The target is a bacterial NADH-dependent flavin reductase.

Target sequence: MERKALQNVFGQFASGVTVITCTNAEGQPHGATVTAFTAVSLEPRLCQVTMTRKSKACGFLDHSPFAVNILAADQLDIAMHFAGRPATPGPVWADGPTAPILCGSAATLSCTPWRSYDGGDHIIFIGEIVDAQASGKPPLLYYRSTFHDLGDPSVDSLWTLSADDPHSGWFDSTTTFTPFHLTNSGQPA

Starting minibinder sequence: GETAEEREELAEEFNYYHGEAMELMEDNIEEAKENGESEEYIEMAEKQAEMLDEFFEEIGQEYEENPDAYDRAEAAVNFMEMLLGA

The two are predicted to dock like this:
């Protein structure tokens, strides 16, 4: 399989965009823009991020805490900042329970190291989630090499033709939920 | 820090991934046109590709002139790998 064909196939899987944050060897904040994030487990609470072995971030995550900052739709400039194009204004940092976090994100996950696995030219890092917050902001999306806003909810055309008079205008892209707070035992509040 | 060999290797990787990322974006835009995507979608995808190309070109030129900008060029390579699905 040619590399280009595989990359095109990977691009069909739409994702959010994250910035993985941690501290460097000098104890200063460090971040890397990553799409390879997945929820793994609710009990224990686990997620994964996958990092290229070539990156400095991959070294900083070794046996070390990190945070996952799920970017909001208005944070493309922040994604680019951690790719080497300084944002104006720059990212706003805050202290987090495990690692520095970014303000303004759609969500944040604060993680302690759980395990890591050989992923070929990448390492798969599993983090135990000790804090999780969501802001209600819509997410920044990535699909087929292009960044997108969240679109309208899906509507089944057969459902809209049914005897029930469906209210197609009742759904919108600003769905929110009540944030939860993890307790000392890691259970939602 | 970095050795001269490490700096040269990063320069080669940068140029390789820059070319690959732009080709992917161009191919995806052409496919979108063939699939009848809206004019608005095509225009936005083209603007994003142009912005990214200018960004990568600026970093590549900076790195050629100043290999001490290693960390910035490395961050850009990692980002281009992400765009390519890695």
């Amino acid at each position: 399989m040619e590399r280009k064909a595989l990359q095109n196939v990977f691009g069909q899987f739409a994702s959010g965009v994250t910035v993985i944050t941690c501290t460097n060897a000098e104890g200063q904040p460090h971040g890397a823009t990553v799409t390879a994030f997945t929820a793994v487990s609710l009990e224990p609470r686990l997620c994964q991020v996958t990092m290229t072995r070539k990156s400095k971030a991959c070294g900083f995550l070794d046996h070390s805490p990190f945070a996952v900052n799920i970017l909001a739709a208005d944070q493309l400039d922040i994604a680019m900042h951690f790719a080497g194009r300084p944002a104006t204004p720059g990212p706003v940092w805050a202290d987090g329970p495990t690692a520095p976090i970014l303000c303004g994100s759609a969500a944040t996950l604060s993680c302690t190291p759980w395990r890591s696995y050989d992923g070929g030219d990448h390492i798969i890092f599993i983090g135990e989630i000790v804090d999780a917050q969501a802001s209600g902001k819509p997410p920044l999306l990535y699909y087929r090499s292009t960044f997108h806003d969240l679109g309208d909810p899906s509507v089944d055309s057969l459902w809209t033709l049914s005897a029930d008079d469906p209210h197609s205008g009742w759904f919108d892209s600003t769905t929110t939920f009540t944030p939860f707070h993890l307790t000392n035992s890691g259970q939602p509040a | 820090g970095e050795t001269a060999e490490e700096r040269e290797e990063l320069a080669e990787e940068f140029n390789y991934y820059h070319g690959e990322a732009m080709e992917l974006m161009e191919d995806n835009i052409e496919e979108a046109k063939e699939n009848g995507e809206s004019e608005e979608y095509i225009e936005m995808a083209e603007k994003q590709a142009e912005m990214l190309d200018e960004f990568f070109e600026e970093i590549g030129q900076e790195y050629e002139e100043n290999p001490d900008a290693y960390d910035r060029a490395e961050a850009a390579v990692n980002f281009m790998e992400m765009l390519l699905g890695a």

All structures and binding outcomes here come from computation, and none has been measured.

## Variant 1: Glu31→Gly/Met82→Val

The starting design is our first baseline. Its Glu31 grazes target Asn8, while Met82 lies across target Thr33, Val34 and Thr35. In the double mutant, predicted binding is diminished, so the baseline stays. Gly31 has no stable contact, and Val82 misses Thr33. Valine may be too short, though glycine could also loosen the first helix.

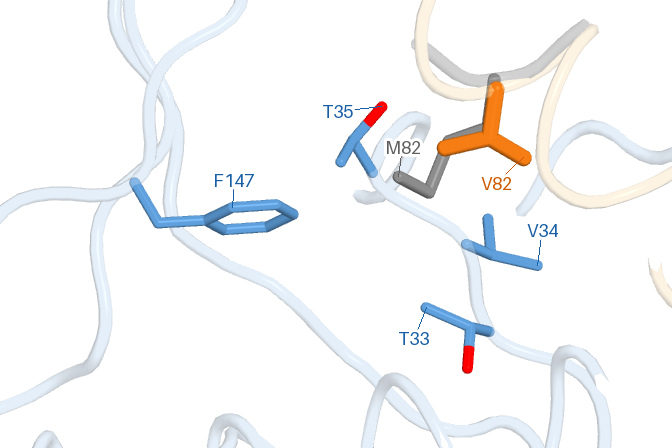
Met82→Val beside target Thr33, Val34 and Thr35, with the old side chain gray, the new one orange and target residues blue. The close-ups each come from a single predicted structure, whose polar contacts are dashed; only those that persist from model to model count as bonds in the text.

## Variant 2: Phe55→Leu/Ala76→Glu

Binder Phe55 covers target Met80, Ala83, Gly84 and Arg85, and Ala76 shares a backbone hydrogen bond with that same Ala83. In silico, this pair should lower affinity sharply, and it is dropped. No reliable bound arrangement emerges, so there are no new contacts to read. Possibly glutamate cannot fit where the two backbones meet.

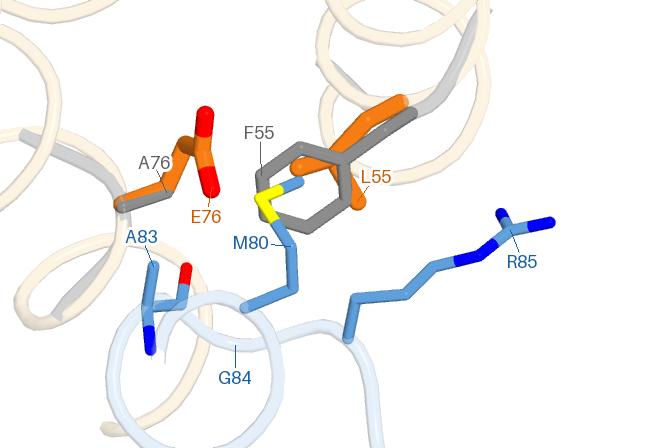
Phe55→Leu/Ala76→Glu near target Met80, Ala83, Gly84 and Arg85.

## Variant 3: Glu23→Asn/Asn78→Ser/Gly85→Phe

Binder Glu23 forms a salt bridge with target Lys4, Asn78 rests on target Ser55, and Gly85 skims target Phe10. Compared with the baseline, this binder shows essentially no change in predicted affinity and is not adopted. Phe85 reaches target Phe10, Ala36, Thr50 and His122, but the salt bridge disappears and Ser78 makes little contact. Gains and losses may cancel.

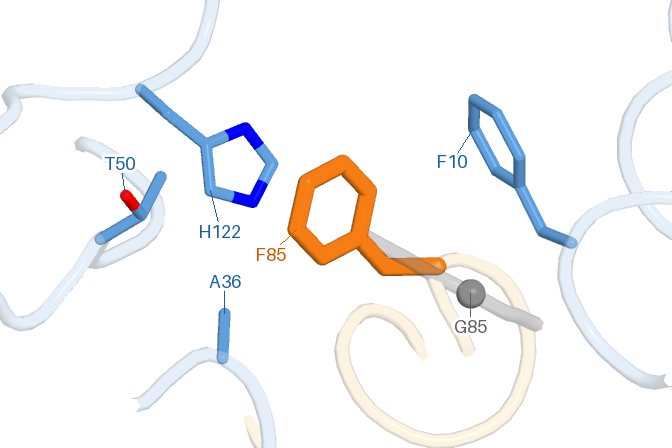
Gly85→Phe among target Phe10, Ala36, Thr50 and His122.

## Variant 4: Glu13→Tyr/Phe79→Gly

Binder Glu13 pairs with the charge of target Lys54, and Phe79 sits against target Thr33, Met80, Ala83 and Phe147. What these mutations do, basically, is greatly reduce modelled binding, so neither is kept. Tyr13 still touches Lys54, without a salt bridge, while Gly79 only brushes Ala83. Removing the ring probably leaves a largely hydrophobic patch unfilled, although the lost charge may also matter.

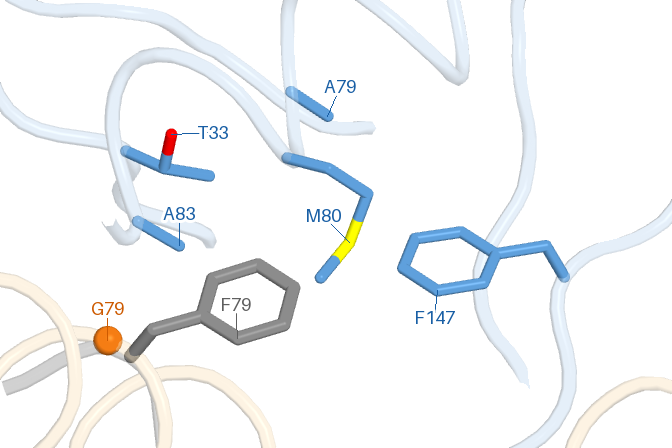
Phe79→Gly facing target Thr33, Met80, Ala83 and Phe147.

## Variant 5: Leu24→Arg/Glu58→Phe

Binder Leu24 leans on target Ser145, whereas Glu58 has no lasting target contact. The pair is expected to lower affinity substantially and is discarded. Arg24 meets target Asn8 and hydrogen-bonds to the backbone of target Lys4; Phe58 stays unengaged. Binder Ala76, Glu81 and Leu84 all lose interactions, suggesting that the third helix sits less well.

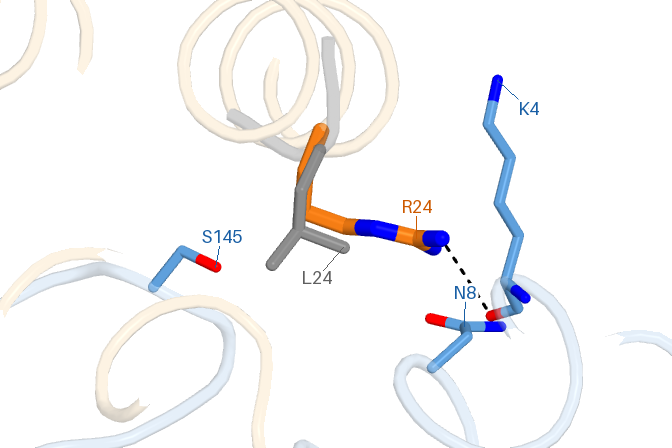
Leu24→Arg with target Lys4, Asn8 and Ser145.

## Variant 6: Phe79→Gln/Glu81→Gln

Binder Phe79 occupies the patch around target Met80 and Phe147, and Glu81 hydrogen-bonds to target Thr52. With both mutated, computed binding is severely diminished, and the baseline stands. The binder cannot be placed with confidence. A plausible reason is that polar glutamine substitutes poorly for an aromatic ring on a greasy surface.

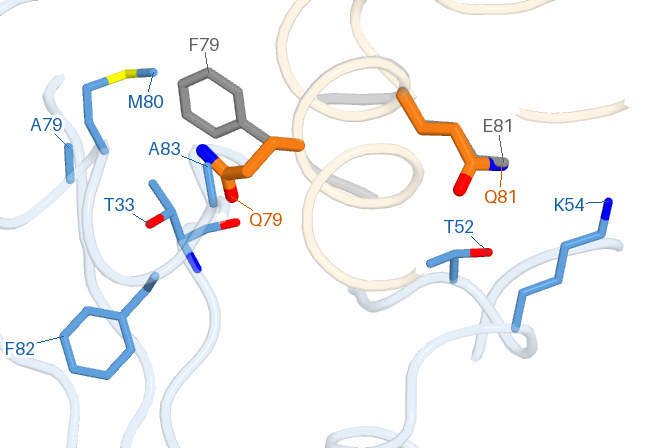
Phe79→Gln/Glu81→Gln near target Thr33, Thr52, Met80 and Ala83.

## Variant 7: Arg72→Lys/Ala86→Val

Binder Arg72 lies against target Gly84 and hydrogen-bonds to its backbone, while Ala86 just reaches target His122. In silico, these mutations should not appreciably alter affinity, and they are not retained. Lys72 keeps the packing without the hydrogen bond. Val86 settles against target Phe10 and His122, perhaps making up the difference.

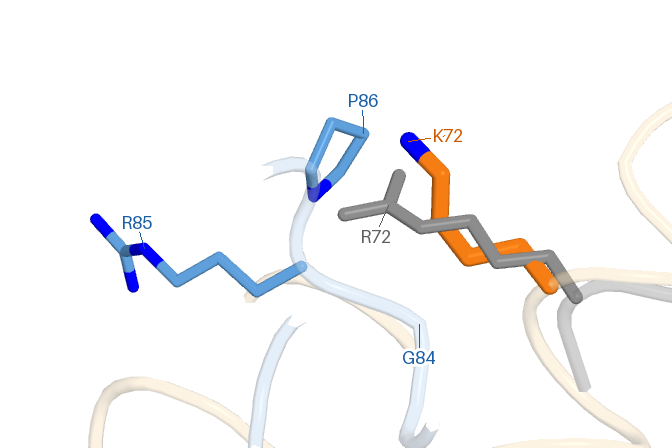
Arg72→Lys beside target Gly84, Arg85 and Pro86.

## Variant 8: Glu13→His/Glu74→Thr/Ala76→Phe

Binder Glu13 and Glu74 contact target Lys54 and Lys56, respectively, and Ala76 bonds backbone to backbone with target Ala83. Relative to the baseline, the triple mutant shows a large loss of predicted affinity and is rejected. Its position on the target is unresolved. Crowding by Phe76 would fit variant 2, which also enlarges this alanine, but neither variant isolates the effect.

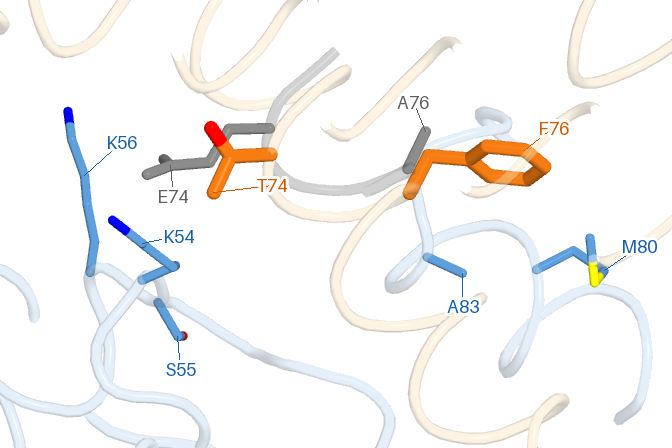
Glu74→Thr/Ala76→Phe near target Lys54, Lys56, Met80 and Ala83.

## Variant 9: Ala45→His/Phe55→Tyr/Gly85→Trp

Binder Ala45 and Gly85 lightly touch target Thr146 and Phe10, respectively; Phe55 spans target Met80 and Ala83 through Arg85. The net effect is to reduce predicted binding, so the baseline holds. His45 packs against Thr146, and Trp85 against target Phe10 and His122. However, Tyr55 loses Ala83 and Gly84, and binder Arg72 loses its hydrogen bond. The added hydroxyl may disturb the fit along this target loop.

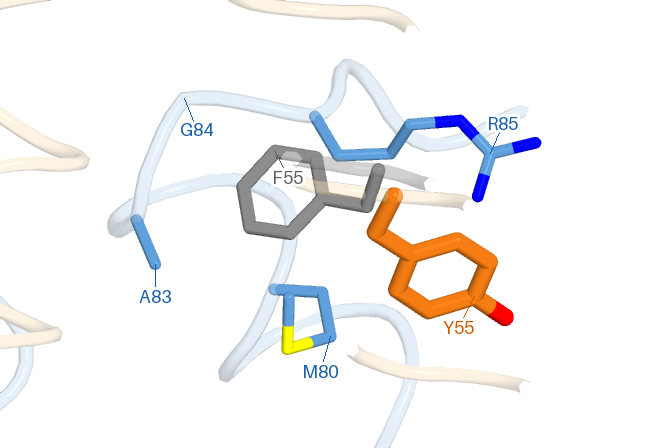
Phe55→Tyr against target Met80, Ala83, Gly84 and Arg85.

## Variant 10: Asn28→Tyr/Asp71→Glu/Gly85→Met

Binder Asn28 hydrogen-bonds to target Arg144 and Ser145, Asp71 pairs with target Lys56, and Gly85 hardly meets target Phe10. These mutations are expected to leave affinity roughly intact and are not carried forward. Tyr28 hydrogen-bonds instead to the backbone of target Asn8, Glu71 preserves the salt bridge, and Met85 touches target His122. Binder Phe79 loses contact with target Phe147, which may help offset the gains.

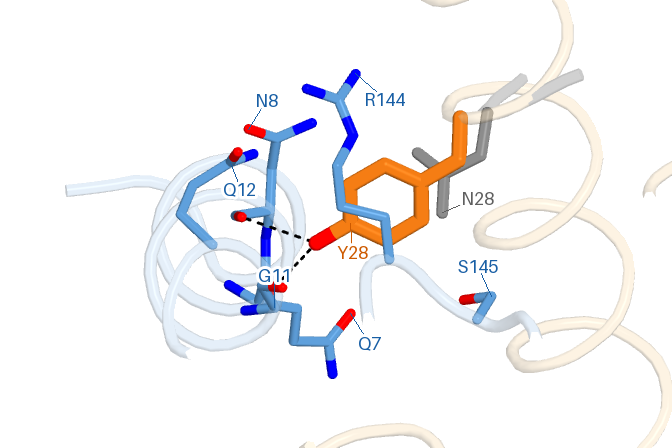
Asn28→Tyr among target Asn8, Arg144 and Ser145.

## Variant 11: Glu37→Lys/Leu52→Gln/Glu74→Ser

Binder Glu37 has no regular target partner, Leu52 presses on target Met80, and Glu74 on target Lys56. In this mutant, modelled binding is greatly diminished, and we keep the baseline. Lys37 remains unengaged, Ser74 lets go of Lys56, and Gln52 still touches Met80. A contact can persist while its chemistry worsens: an amide probably suits methionine less well than leucine does.

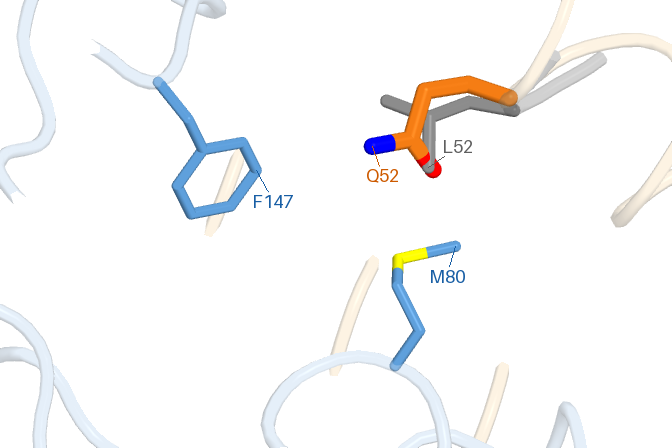
Leu52→Gln beside target Met80 and Phe147.

## Variant 12: Glu13→Asp/Phe55→His/Glu81→Ile

Binder Glu13 makes a salt bridge to target Lys54, Phe55 covers target Met80 and Ala83 through Arg85, and Glu81 hydrogen-bonds to target Thr52. In silico, the combination should raise affinity, and it becomes the baseline.

Asp13 keeps the salt bridge. His55 retains most of the ring packing and hydrogen-bonds to the backbone of Ala83, although binder Ala76 loses its own bond there. Ile81 lies against Thr52 and Lys54, both of which offer nonpolar carbon surface. Either new interaction could help, but we cannot separate their contributions.

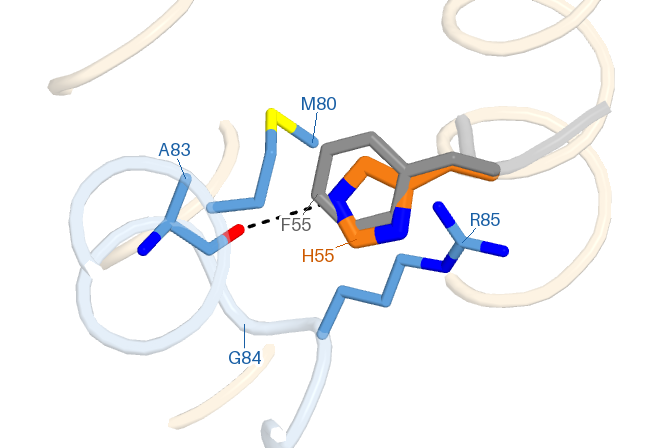
Phe55→His with target Met80, Ala83, Gly84 and Arg85.

## Variant 13: Gln48→Thr/Glu74→Gln/Ala75→Trp

In the new baseline, Gln48 and Glu74 hydrogen-bond to the backbones of target Phe147 and Lys56, respectively, and Ala75 touches target Ala83. By comparison, this variant shows a steep loss of computed affinity and is set aside. Thr48 shifts to target Thr146 and Gln74 to target Lys54, while Trp75 spreads over target His30, Gly31 and His81 through Gly84. That broad contact apparently cannot repay the disruption, which includes hydrogen bonds lost by binder Asn28 and Asn78.

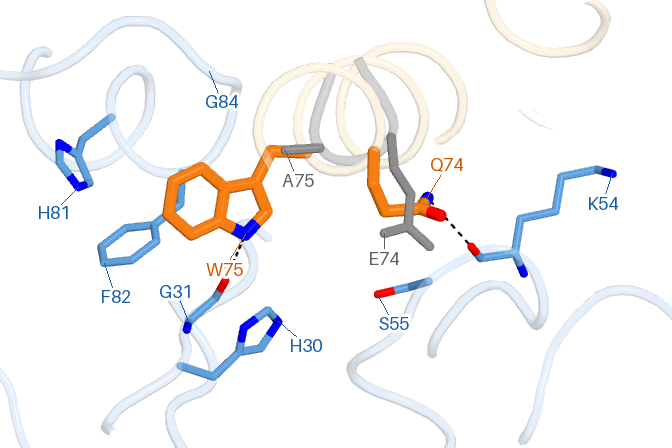
Glu74→Gln/Ala75→Trp near target His30, Gly31, Lys54, His81 and Phe82.

## Variant 14: Ala32→Leu/Asn78→Ser

Binder Ala32 makes no consistent contact; Asn78 touches target Thr52 and hydrogen-bonds to target Ser55. What this pair does is boost predicted binding, so both mutations join the baseline. Leu32 only grazes target Arg144, and Ser78 only skims its target neighbours. Binder Asp13 and Glu74 gain packing against target Lys54 and Ser55, respectively, but the contacts do not clearly explain the improvement.

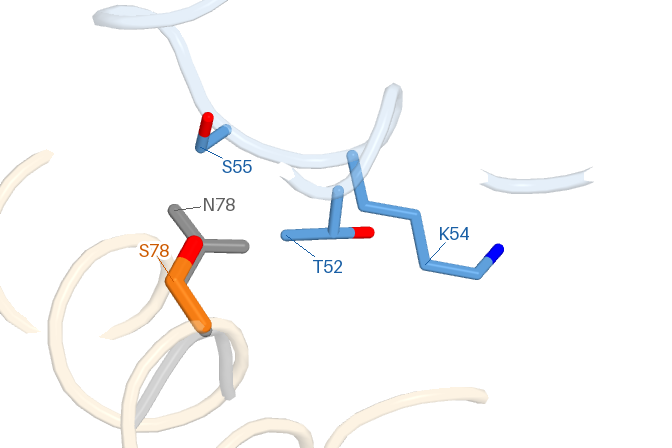
Asn78→Ser beside target Thr52, Lys54 and Ser55.

## Variant 15: His55→Phe/Ala75→Asp

Both binder residues meet target Ala83, His55 by a hydrogen bond to its backbone and Ala75 by packing. The mutations are expected to leave affinity about where it is, and the baseline is unchanged. Phe55 and Asp75 both rest on Ala83, and binder Ala76 regains its backbone bond. Either ring seems workable at position 55, which cautions against crediting histidine alone for variant 12.

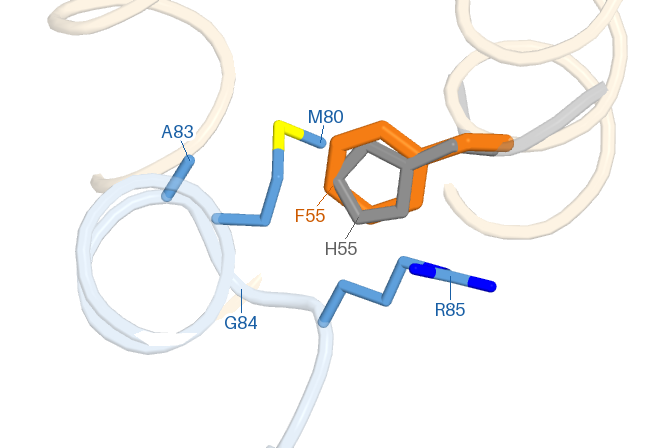
His55→Phe facing target Met80, Ala83, Gly84 and Arg85.

## Variant 16: Asn28→Arg/Phe79→Arg/Ile81→Met

Binder Asn28 hydrogen-bonds to target Asn8, Arg144 and Ser145, Phe79 fills the hydrophobic patch, and Ile81 contacts target Thr52 and Lys54. Predicted binding of the mutant is drastically diminished, and it is discarded. With no trustworthy complex, we can only infer causes: Arg79 would bury a charge, and Arg28 might repel Arg144.

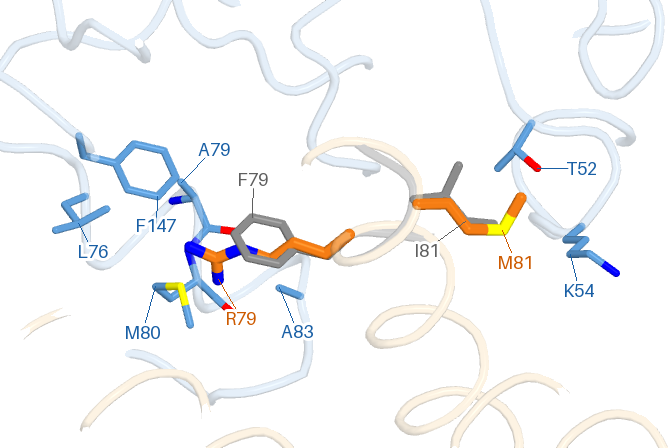
Phe79→Arg/Ile81→Met laid onto the baseline's pose, near target Thr52, Lys54, Met80 and Phe147.

## Variant 17: Leu52→Glu/Arg72→Leu

Binder Leu52 touches target Met80, and Arg72 hydrogen-bonds to the backbone of target Gly84. In silico, this pair should lower affinity greatly, so it is not kept. Glu52 leaves Met80 and scarcely reaches target Phe147; Leu72 touches Gly84 without bonding. Since variant 7 tolerates losing that bond, a charge beside the hydrophobic patch is the likelier problem.

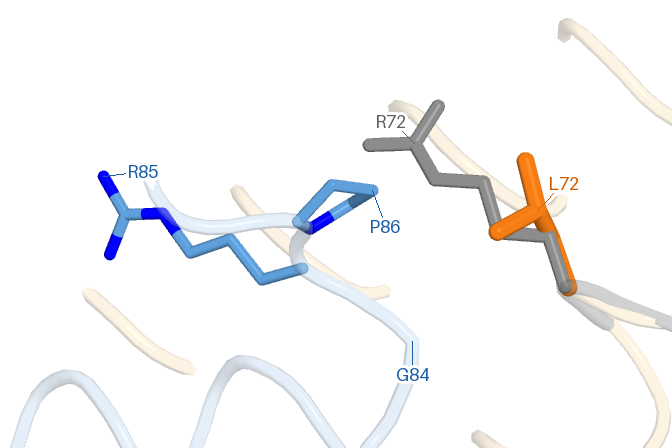
Arg72→Leu next to target Gly84, Arg85 and Pro86.

## Variant 18: Glu31→Lys/Ala75→Gln/Ile81→Lys

Binder Glu31 now forms a salt bridge with target Arg144, Ala75 touches target Ala83, and Ile81 lies on target Thr52 and Lys54. Against the baseline, this binder shows a loss of predicted affinity and is dropped. Lys31 loses the salt bridge, Gln75 adds contact with target Phe82, and Lys81 hydrogen-bonds to Thr52 but leaves Lys54. Placing lysines near positive target residues is probably unfavorable.

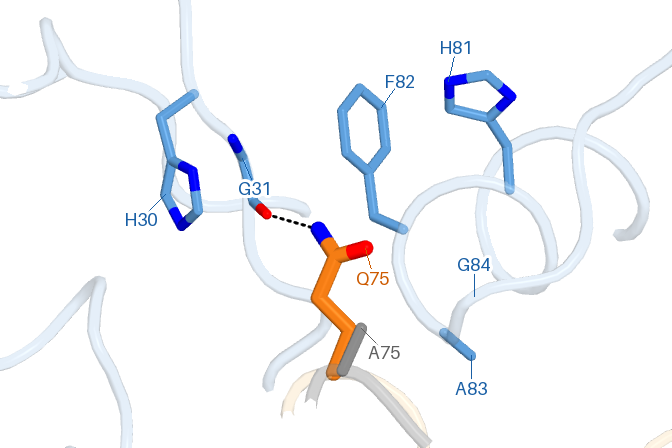
Ala75→Gln near target Phe82, Ala83 and Gly84.

## The resulting design and the target's preferences

The best design is variant 14, carrying Glu13→Asp/Ala32→Leu/Phe55→His/Asn78→Ser/Glu81→Ile. It is predicted to bind far better than the start, with a confidently modelled interface.

Final sequence: GETAEEREELAEDFNYYHGEAMELMEDNIEELKENGESEEYIEMAEKQAEMLDEHFEEIGQEYEENPDAYDRAEAAVSFMIMLLGA

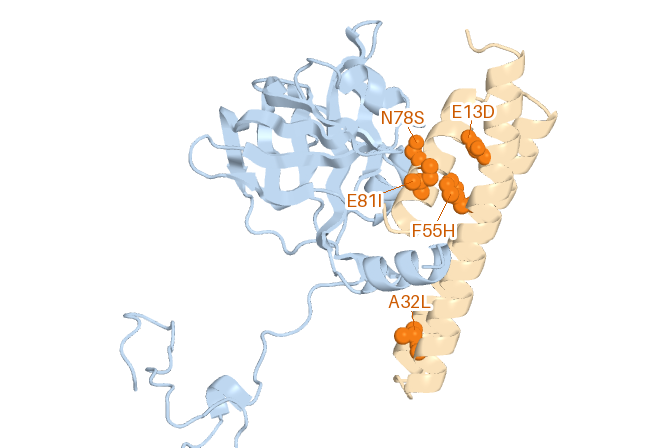
The final complex, with the target pale blue, the binder pale orange and side chains that differ from the start as orange spheres.

Because the mutations come in groups, preferences at single positions remain inferences. The predictions favor a hydrophobic centre, with binder Phe79 against target Thr33, Met80, Ala83 and Phe147, binder Leu52 on that same Met80, and a long side chain such as binder Met82 along target Thr33 through Thr35. They favor histidine or phenylalanine at binder position 55 and a small residue at 76. Isoleucine at 81, and leucine at 32 together with serine at 78, belong to the improved combinations.

Around this centre, the predictions favor acidic binder residues facing the target's positive charges: Asp13 with Lys54, Glu31 with Arg144, and Asp71 or Glu71 with Lys56. The preferred design also keeps binder Asn28, Gln48 and Glu74, which hydrogen-bond to the target backbone.

In the binder, the predictions argue against glycine or polar residues at 79, polar residues at 52, bulk at 75 or 76, and lysines at 31 and 81. Larger side chains at tail positions 85 and 86 add contacts but bring no predicted net gain in the combinations tried.